# Designing an antibody against a Trm112 family protein

How can an antibody grip a surface made mostly of loops, where greasy side chains lie among charges and exposed backbone? It must cover the nonpolar parts while finding partners for any polar groups it takes out of water. That is the problem posed by this site on a Trm112 family protein from Actinomycetes. All structures and binding effects here come from computation, not measurement.

Target sequence: MTTPDLGAGDAQWVRDALRCPVTRTPLREGTGPDGEPELHNTSPDEPLAYPVRNGVPVLLPDEARPLG

Starting antibody Fv: VH: EVQLVESGGGLVQPGGSLRLSCAASGFTFRRYYMNWVRQAPGKGLEWVGEIDTKAHGGTTHYAESVKGRFTISRDDSKNSLYLQMNSLKTEDTAVYYCARTQFYVSNKGSMVPVFDPWGQGTTVTVSS VL: DIVMTQTPLSLSVTPGQPASISCKSSQSLVLGDGGTGLNWVLQKPGQSPQRLIYEASTRASGVPDRFSGSGSGTDFTLKISRVEAEDVGVYYCMQAYDFPTFGQGTKLEIK

Modelled complex:
Amino acid sequence: MTTPDLGAGDAQWVRDALRCPVTRTPLREGTGPDGEPELHNTSPDEPLAYPVRNGVPVLLPDEARPLG
Amino acid sequence: EVQLVESGGGLVQPGGSLRLSCAASGFTFRRYYMNWVRQAPGKGLEWVGEIDTKAHGGTTHYAESVKGRFTISRDDSKNSLYLQMNSLKTEDTAVYYCARTQFYVSNKGSMVPVFDPWGQGTTVTVSS
Amino acid sequence: DIVMTQTPLSLSVTPGQPASISCKSSQSLVLGDGGTGLNWVLQKPGQSPQRLIYEASTRASGVPDRFSGSGSGTDFTLKISRVEAEDVGVYYCMQAYDFPTFGQGTKLEIK
């Protein structure tokens, strides 16, 4: 598994595939309420879950479900 | 019906100041990185700067051509983005657009930022 | 800054004929995951810019399939297989590898 490289002071919104688009925190595999695959960010301040549809992450902020 | 509406453009003398606003609706504004992009008359597009989400520190970044003179801010409670322009120069004459950063995942699984949508623009003219 | 160079800067095309626009970056736009930080933007006359193609070759929603993008690394191409009147406007390539920079634009006209 390749660890993403972060460029300090550079275009932060581009650096890491599979980082939360809201918080820039790493994403981890999880499951939703119906057992469907999701990606969960690791933010203590704004925890969010993103759907995975047909094996493809949907990393859209308005598609995110708050983690309770 | 995601919308971005810029306002505050006008005519200003060199060395003057002007503040632009961008009113957002139809999406969860606080969750998105926001940008200013400008277009000088008869010229191409130039990115001006960005502001991150508060969840990612609310950090700003600027193009070198405006660094130290322009300041981007946001008010998430008002769904609004701002551009404070100080020490204006004739080369700052342009239409100013606000733009939302949307991330799309490509067929290859890459997370790619895209400006979507853009506002309609507001015109700033800097001349004597 | 990453310099984006478009050619040609102006293109006049008979309706129904193909068009091709070149974009070259001053450095590779390959991302850490192998993707490509290259987008195309269209500005129709009197309108604000709008998304067209992202990640070099993926059409944005609502974009007709006569538009295609290709290329990798530093050399990219936008093609329109059959130009229609609604395709007039200025086409910009834009890098999304770092803080964005745009090509100069290519003005497409119908002759």

H: and L: mark the antibody's heavy and light chains, each numbered sequentially; unprefixed residues are the target's. Each variant is built from, and compared with, the best design so far.

## Variant 1

Q: What's the verdict on H:Y33L, in CDR-H1?

A: Favourable: predicted binding improves. The tyrosine lies against R24 and hydrogen-bonds to it, whereas leucine only grazes M1 and R24. Lost contacts do not explain a gain, though the smaller side chain may let the antibody settle better as its pose shifts. The substitution is kept.

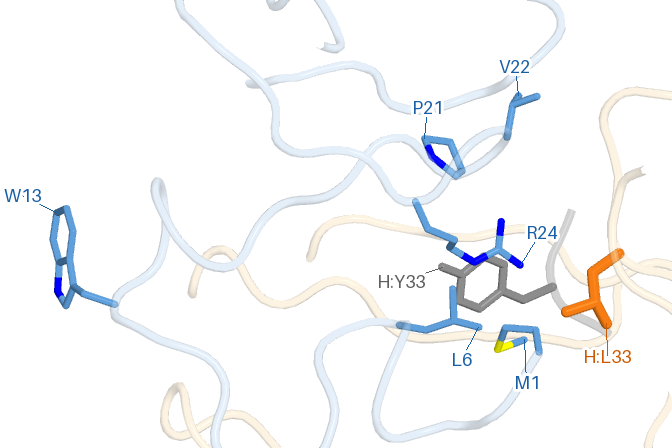
H:Y33L with target P21, V22 and R24; the old side chain is gray, the new one orange and target residues blue. Each close-up shows one of several predicted models, with close polar atoms joined by dashes; the text follows the consensus of the predictions, so the two can differ.

## Variant 2

Q: Does H:R100L, in CDR-H3, make a better or a worse binder?

A: A far worse one, by prediction. Arginine only brushes D62, and leucine has no lasting target contact. However, the antibody moves and H:T53 loses its hydrogen bond to the V22 backbone, suggesting that arginine supports the interface indirectly. Arginine stays.

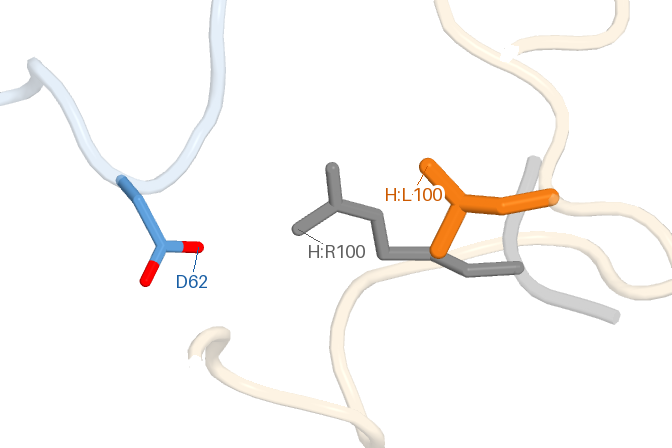
H:R100L with target D62.

## Variant 3

Q: Is it true that H:T28Y with H:Y104I would leave binding unaffected?

A: Yes, predicted binding is essentially unaffected. In CDR-H1, H:Y28 keeps the backbone hydrogen bond to D62 but replaces threonine's side-chain bond with packing. In CDR-H3, H:I104 gives up tyrosine's contact with L60. As the pose adjusts, H:R31 trades its E46 salt bridge for a hydrogen bond to the A64 backbone. Gains and losses may cancel, and the pair is not kept.

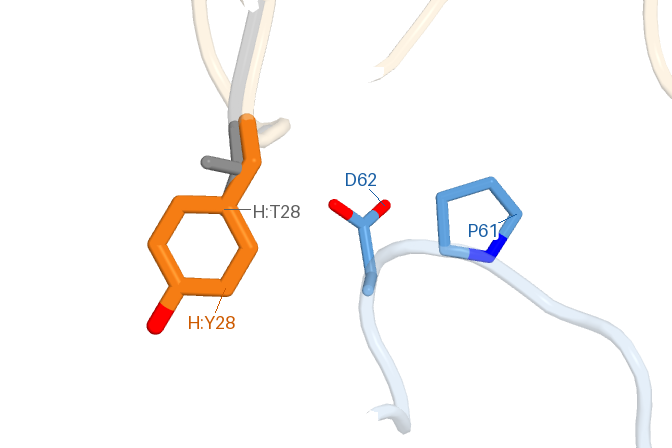
H:T28Y with target P61 and D62.

## Variant 4

Q: How would you describe the impact of L:D33A, in CDR-L1?

A: Positive, according to the prediction. Aspartate scarcely reaches A11, while alanine rests against W13 in a shifted pose. Removing a charge that is costly to take out of water plausibly suits these nonpolar neighbours. The substitution is carried forward.

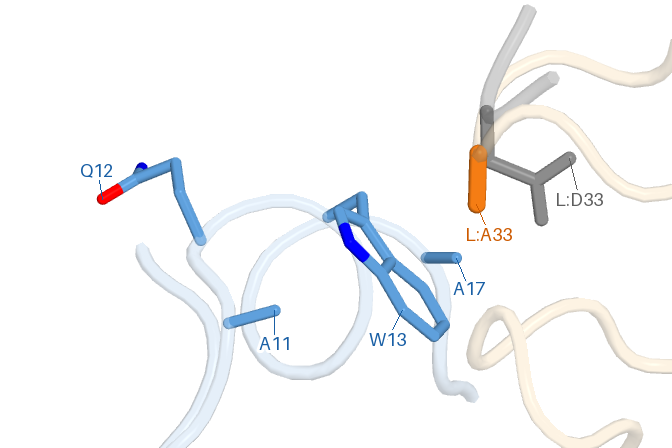
L:D33A with target A11, Q12, W13 and A17.

## Variant 5

Q: In which direction do H:F103L and H:V105F together shift affinity?

A: Downward; predicted affinity drops sharply. Beforehand, H:F103 sits against P21, and H:V105 against L18, P57 and L59. Afterwards, the antibody cannot be placed reliably. Both CDR-H3 positions remain hydrophobic, so shape probably matters, though neither substitution can be blamed alone. Both are discarded.

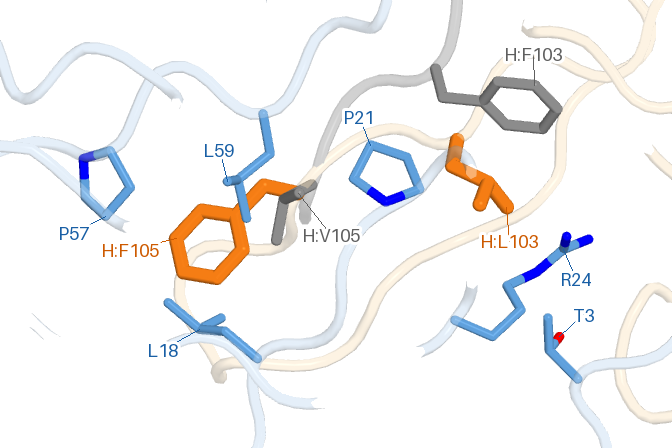
H:F103L and H:V105F with target L18, P21, P57 and L59.

## Variant 6

Q: What's the verdict on H:T53H with H:M111P?

A: Unfavourable, with much weaker predicted binding. H:T53 in CDR-H2 hydrogen-bonds to the V22 backbone, and H:M111 in CDR-H3 lies across L18, R19, P21 and L59. The variant yields no trustworthy pose. Histidine may be too bulky, or proline may distort its loop and cover less surface. Neither is kept.

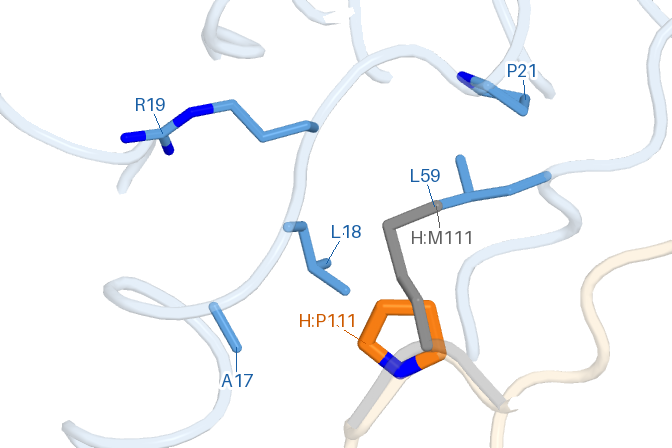
H:M111P, laid onto the earlier design's pose, with target L18, R19, P21 and L59.

## Variant 7

Q: Could you assess whether H:Q102R, in CDR-H3, gives a better or a worse binder?

A: A worse binder, as modelled. Both side chains lean on L60, but with arginine the pose changes and H:Y104 leaves that leucine. A longer, charged side chain may fit poorly beside this nonpolar spot. Glutamine stays.

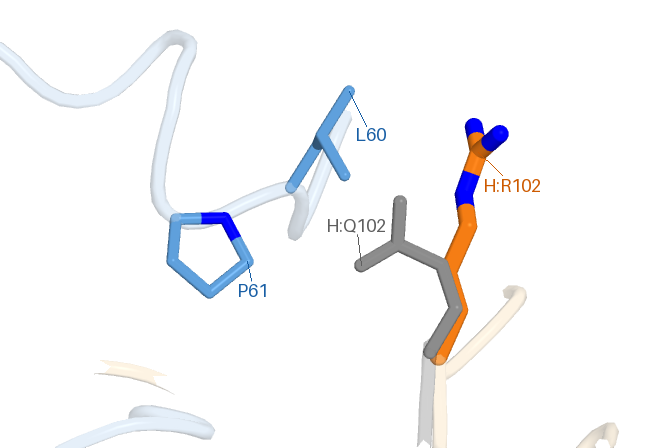
H:Q102R with target L60 and P61.

## Variant 8

Q: Is it true that H:Y32H with H:H56A would leave binding unaffected?

A: No, binding is predicted to rise. In CDR-H1, H:H32 still meets P61 but loses tyrosine's packing and hydrogen bonding with D62. In CDR-H2, H:A56 covers T23 and R24 as histidine did. The antibody repositions, bringing H:F103 against R24. Smaller side chains may permit a better fit, but their separate effects are unknown. Both are carried forward.

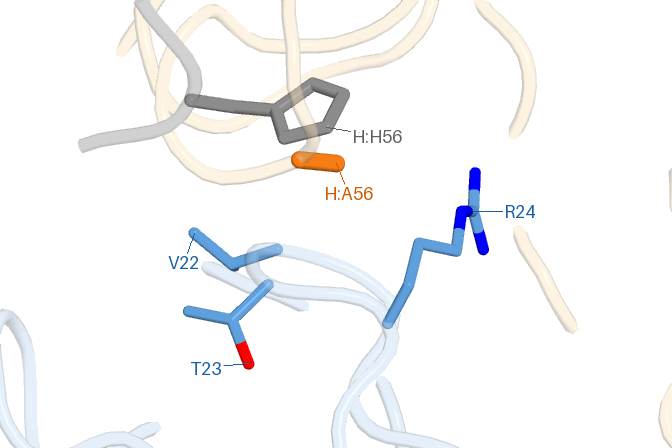
H:H56A with target V22, T23 and R24.

## Variant 9

Q: How would you describe the impact of L:A33G?

A: Negligible, by prediction. In the best design so far, the alanine's backbone hydrogen-bonds to D16; with glycine, the pose moves and no stable contact remains. The earlier gain here may therefore owe more to removing aspartate than to alanine's own contacts. Alanine stays.

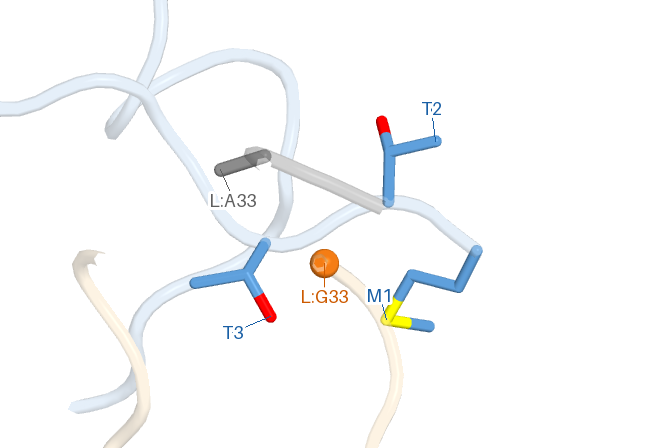
L:A33G with target M1, T2 and T3.

## Variant 10

Q: In which direction does L:L31I, in CDR-L1, shift affinity?

A: Neither; predicted affinity is about the same. Leucine only skims D16, and isoleucine makes no persistent contact in the altered pose. This peripheral side chain seems to contribute little, and leucine is retained.

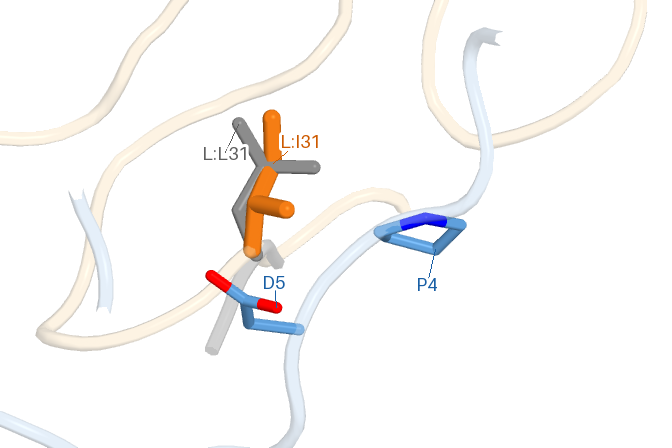
L:L31I with target P4 and D5, the old binder laid onto the new pose.

## Variant 11

Q: What's the verdict on L:Y97P, in CDR-L3?

A: Neutral. Predicted binding hardly changes. A glancing contact with Q12 gives way to equally faint ones with A11 and V14. The pose shifts and H:F103 leaves R24, apparently at little cost. Proline is not adopted.

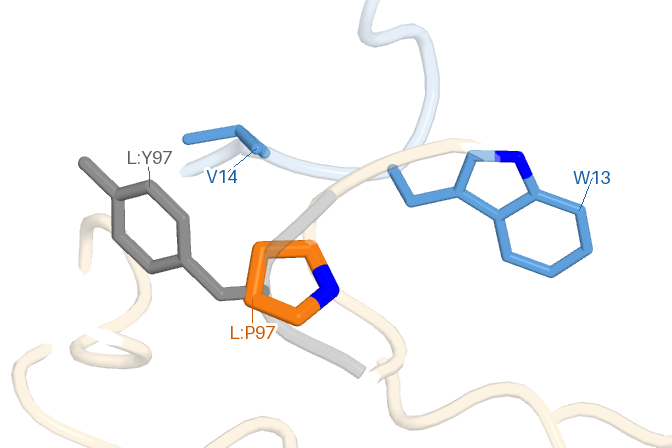
L:Y97P with target W13 and V14.

## Variant 12

Q: Does L:Y97T make a better or a worse binder?

A: Neither; it is predicted to stay comparable. Threonine loses the faint Q12 contact and forms no steady replacement. Together with the proline result, this suggests that the ring is dispensable. The best design so far is unchanged.

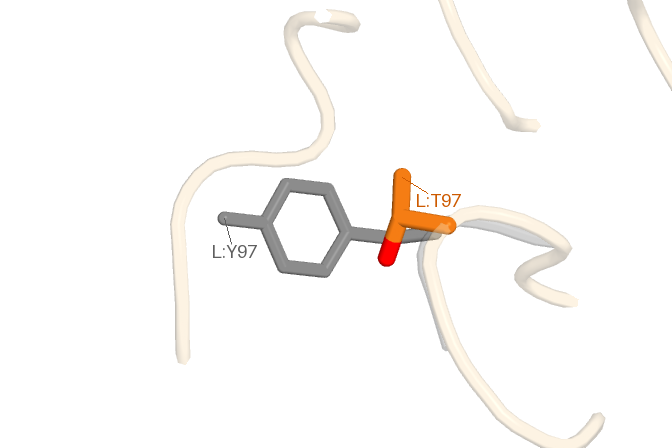
L:Y97T, the old binder laid onto the new pose, with no target residue near enough to draw.

## Variant 13

Q: Is it true that H:D52T, in CDR-H2, would leave binding unaffected?

A: Yes, computed binding is much the same. Yet the salt bridge to R24 disappears, and the shifted pose loses the H:R31 hydrogen bond to the P61 backbone and the H:F103 contact with R24. The contacts do not explain this tolerance. Aspartate stays.

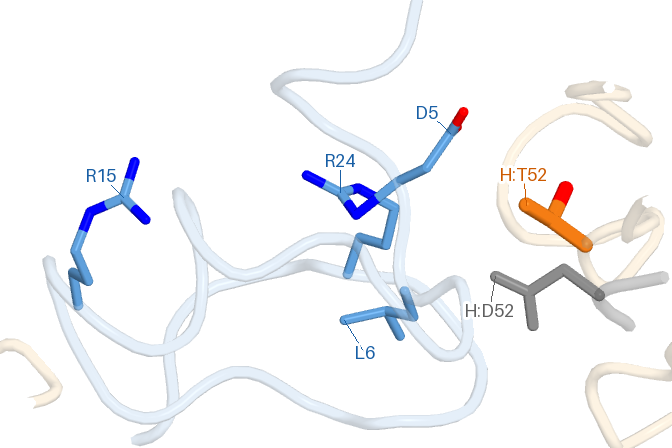
H:D52T with target R15 and R24.

## Variant 14

Q: How would you describe the impact of H:F27N with H:Q102F?

A: Strongly negative, as modelled. In CDR-H1, H:N27 loses phenylalanine's light touch on D62, while H:F102 still meets L60. In the new pose, H:T28 swaps its backbone hydrogen bond to D62 for packing, H:A55 moves from V22 to E46, H:M111 gains P21, and H:Y104 leaves L60. That last loss also accompanies H:Q102R, hinting at crowding, but removing the H:F27 ring could equally unsettle CDR-H1. The pair is discarded.

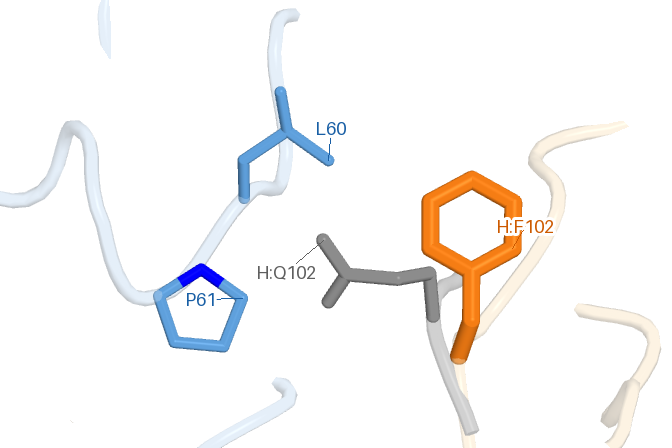
H:Q102F with target L60 and P61.

## Variant 15

Q: In which direction do H:R30A and H:F103Y together shift affinity?

A: Neither; affinity is expected to stay similar. Alanine removes a CDR-H1 salt bridge to E46. With the pose adjusted, H:Y103 preserves the ring's packing against P21 and R24 and adds a hydrogen bond to R24. The effects may offset each other, or both may be small. Neither substitution is kept.

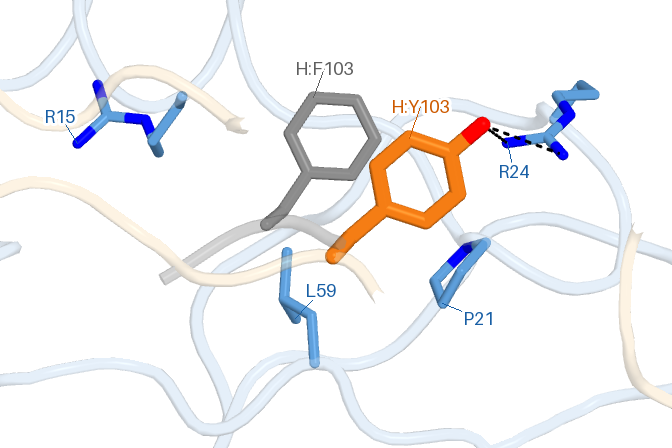
H:F103Y with target P21 and R24.

## What this target wants

The best design overall is variant 8, which carries H:Y32H, H:Y33L, H:H56A and L:D33A and is predicted to bind far better than the start.

Final sequence: VH: EVQLVESGGGLVQPGGSLRLSCAASGFTFRRHLMNWVRQAPGKGLEWVGEIDTKAAGGTTHYAESVKGRFTISRDDSKNSLYLQMNSLKTEDTAVYYCARTQFYVSNKGSMVPVFDPWGQGTTVTVSS VL: DIVMTQTPLSLSVTPGQPASISCKSSQSLVLGAGGTGLNWVLQKPGQSPQRLIYEASTRASGVPDRFSGSGSGTDFTLKISRVEAEDVGVYYCMQAYDFPTFGQGTKLEIK

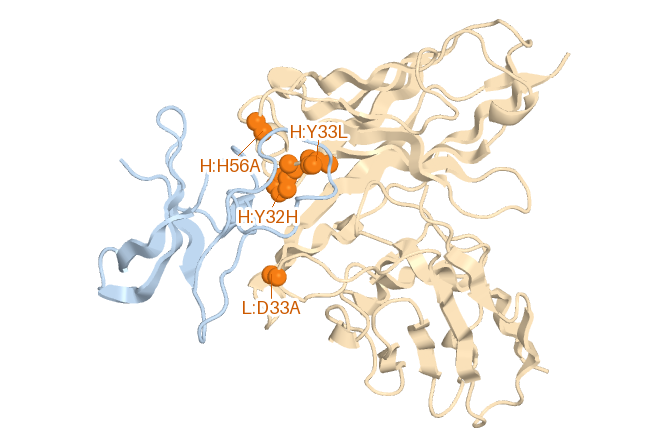
The final complex, with the target pale blue, the binder pale orange and side chains that differ from the start as orange spheres.

The predictions favour a well-fitted hydrophobic centre in CDR-H3: an aromatic ring at H:103 against P21 and R24, compact H:V105 against P57 and L59, and flexible H:M111 across L18, R19 and L59. H:Q102 and H:Y104 cover L60, with glutamine preferred to arginine at H:102.

Polar contacts surround this centre. Small hydroxyl-bearing H:T28 and H:T53 bond to D62 and the V22 backbone, respectively. H:R31 pairs with E46, and the backbones of L:G32 and L:A33 meet D16. The salt bridges from H:D52 and perhaps H:R30 appear negotiable, as do the side chains at L:31 and L:97.

The predictions also favour leucine over tyrosine at H:33, a small uncharged residue at L:33, and H:H32 together with H:A56. They argue against leucine in place of H:R100, despite the arginine's slight contact, and against the paired substitutions H:F103L with H:V105F, H:T53H with H:M111P, and H:F27N with H:Q102F.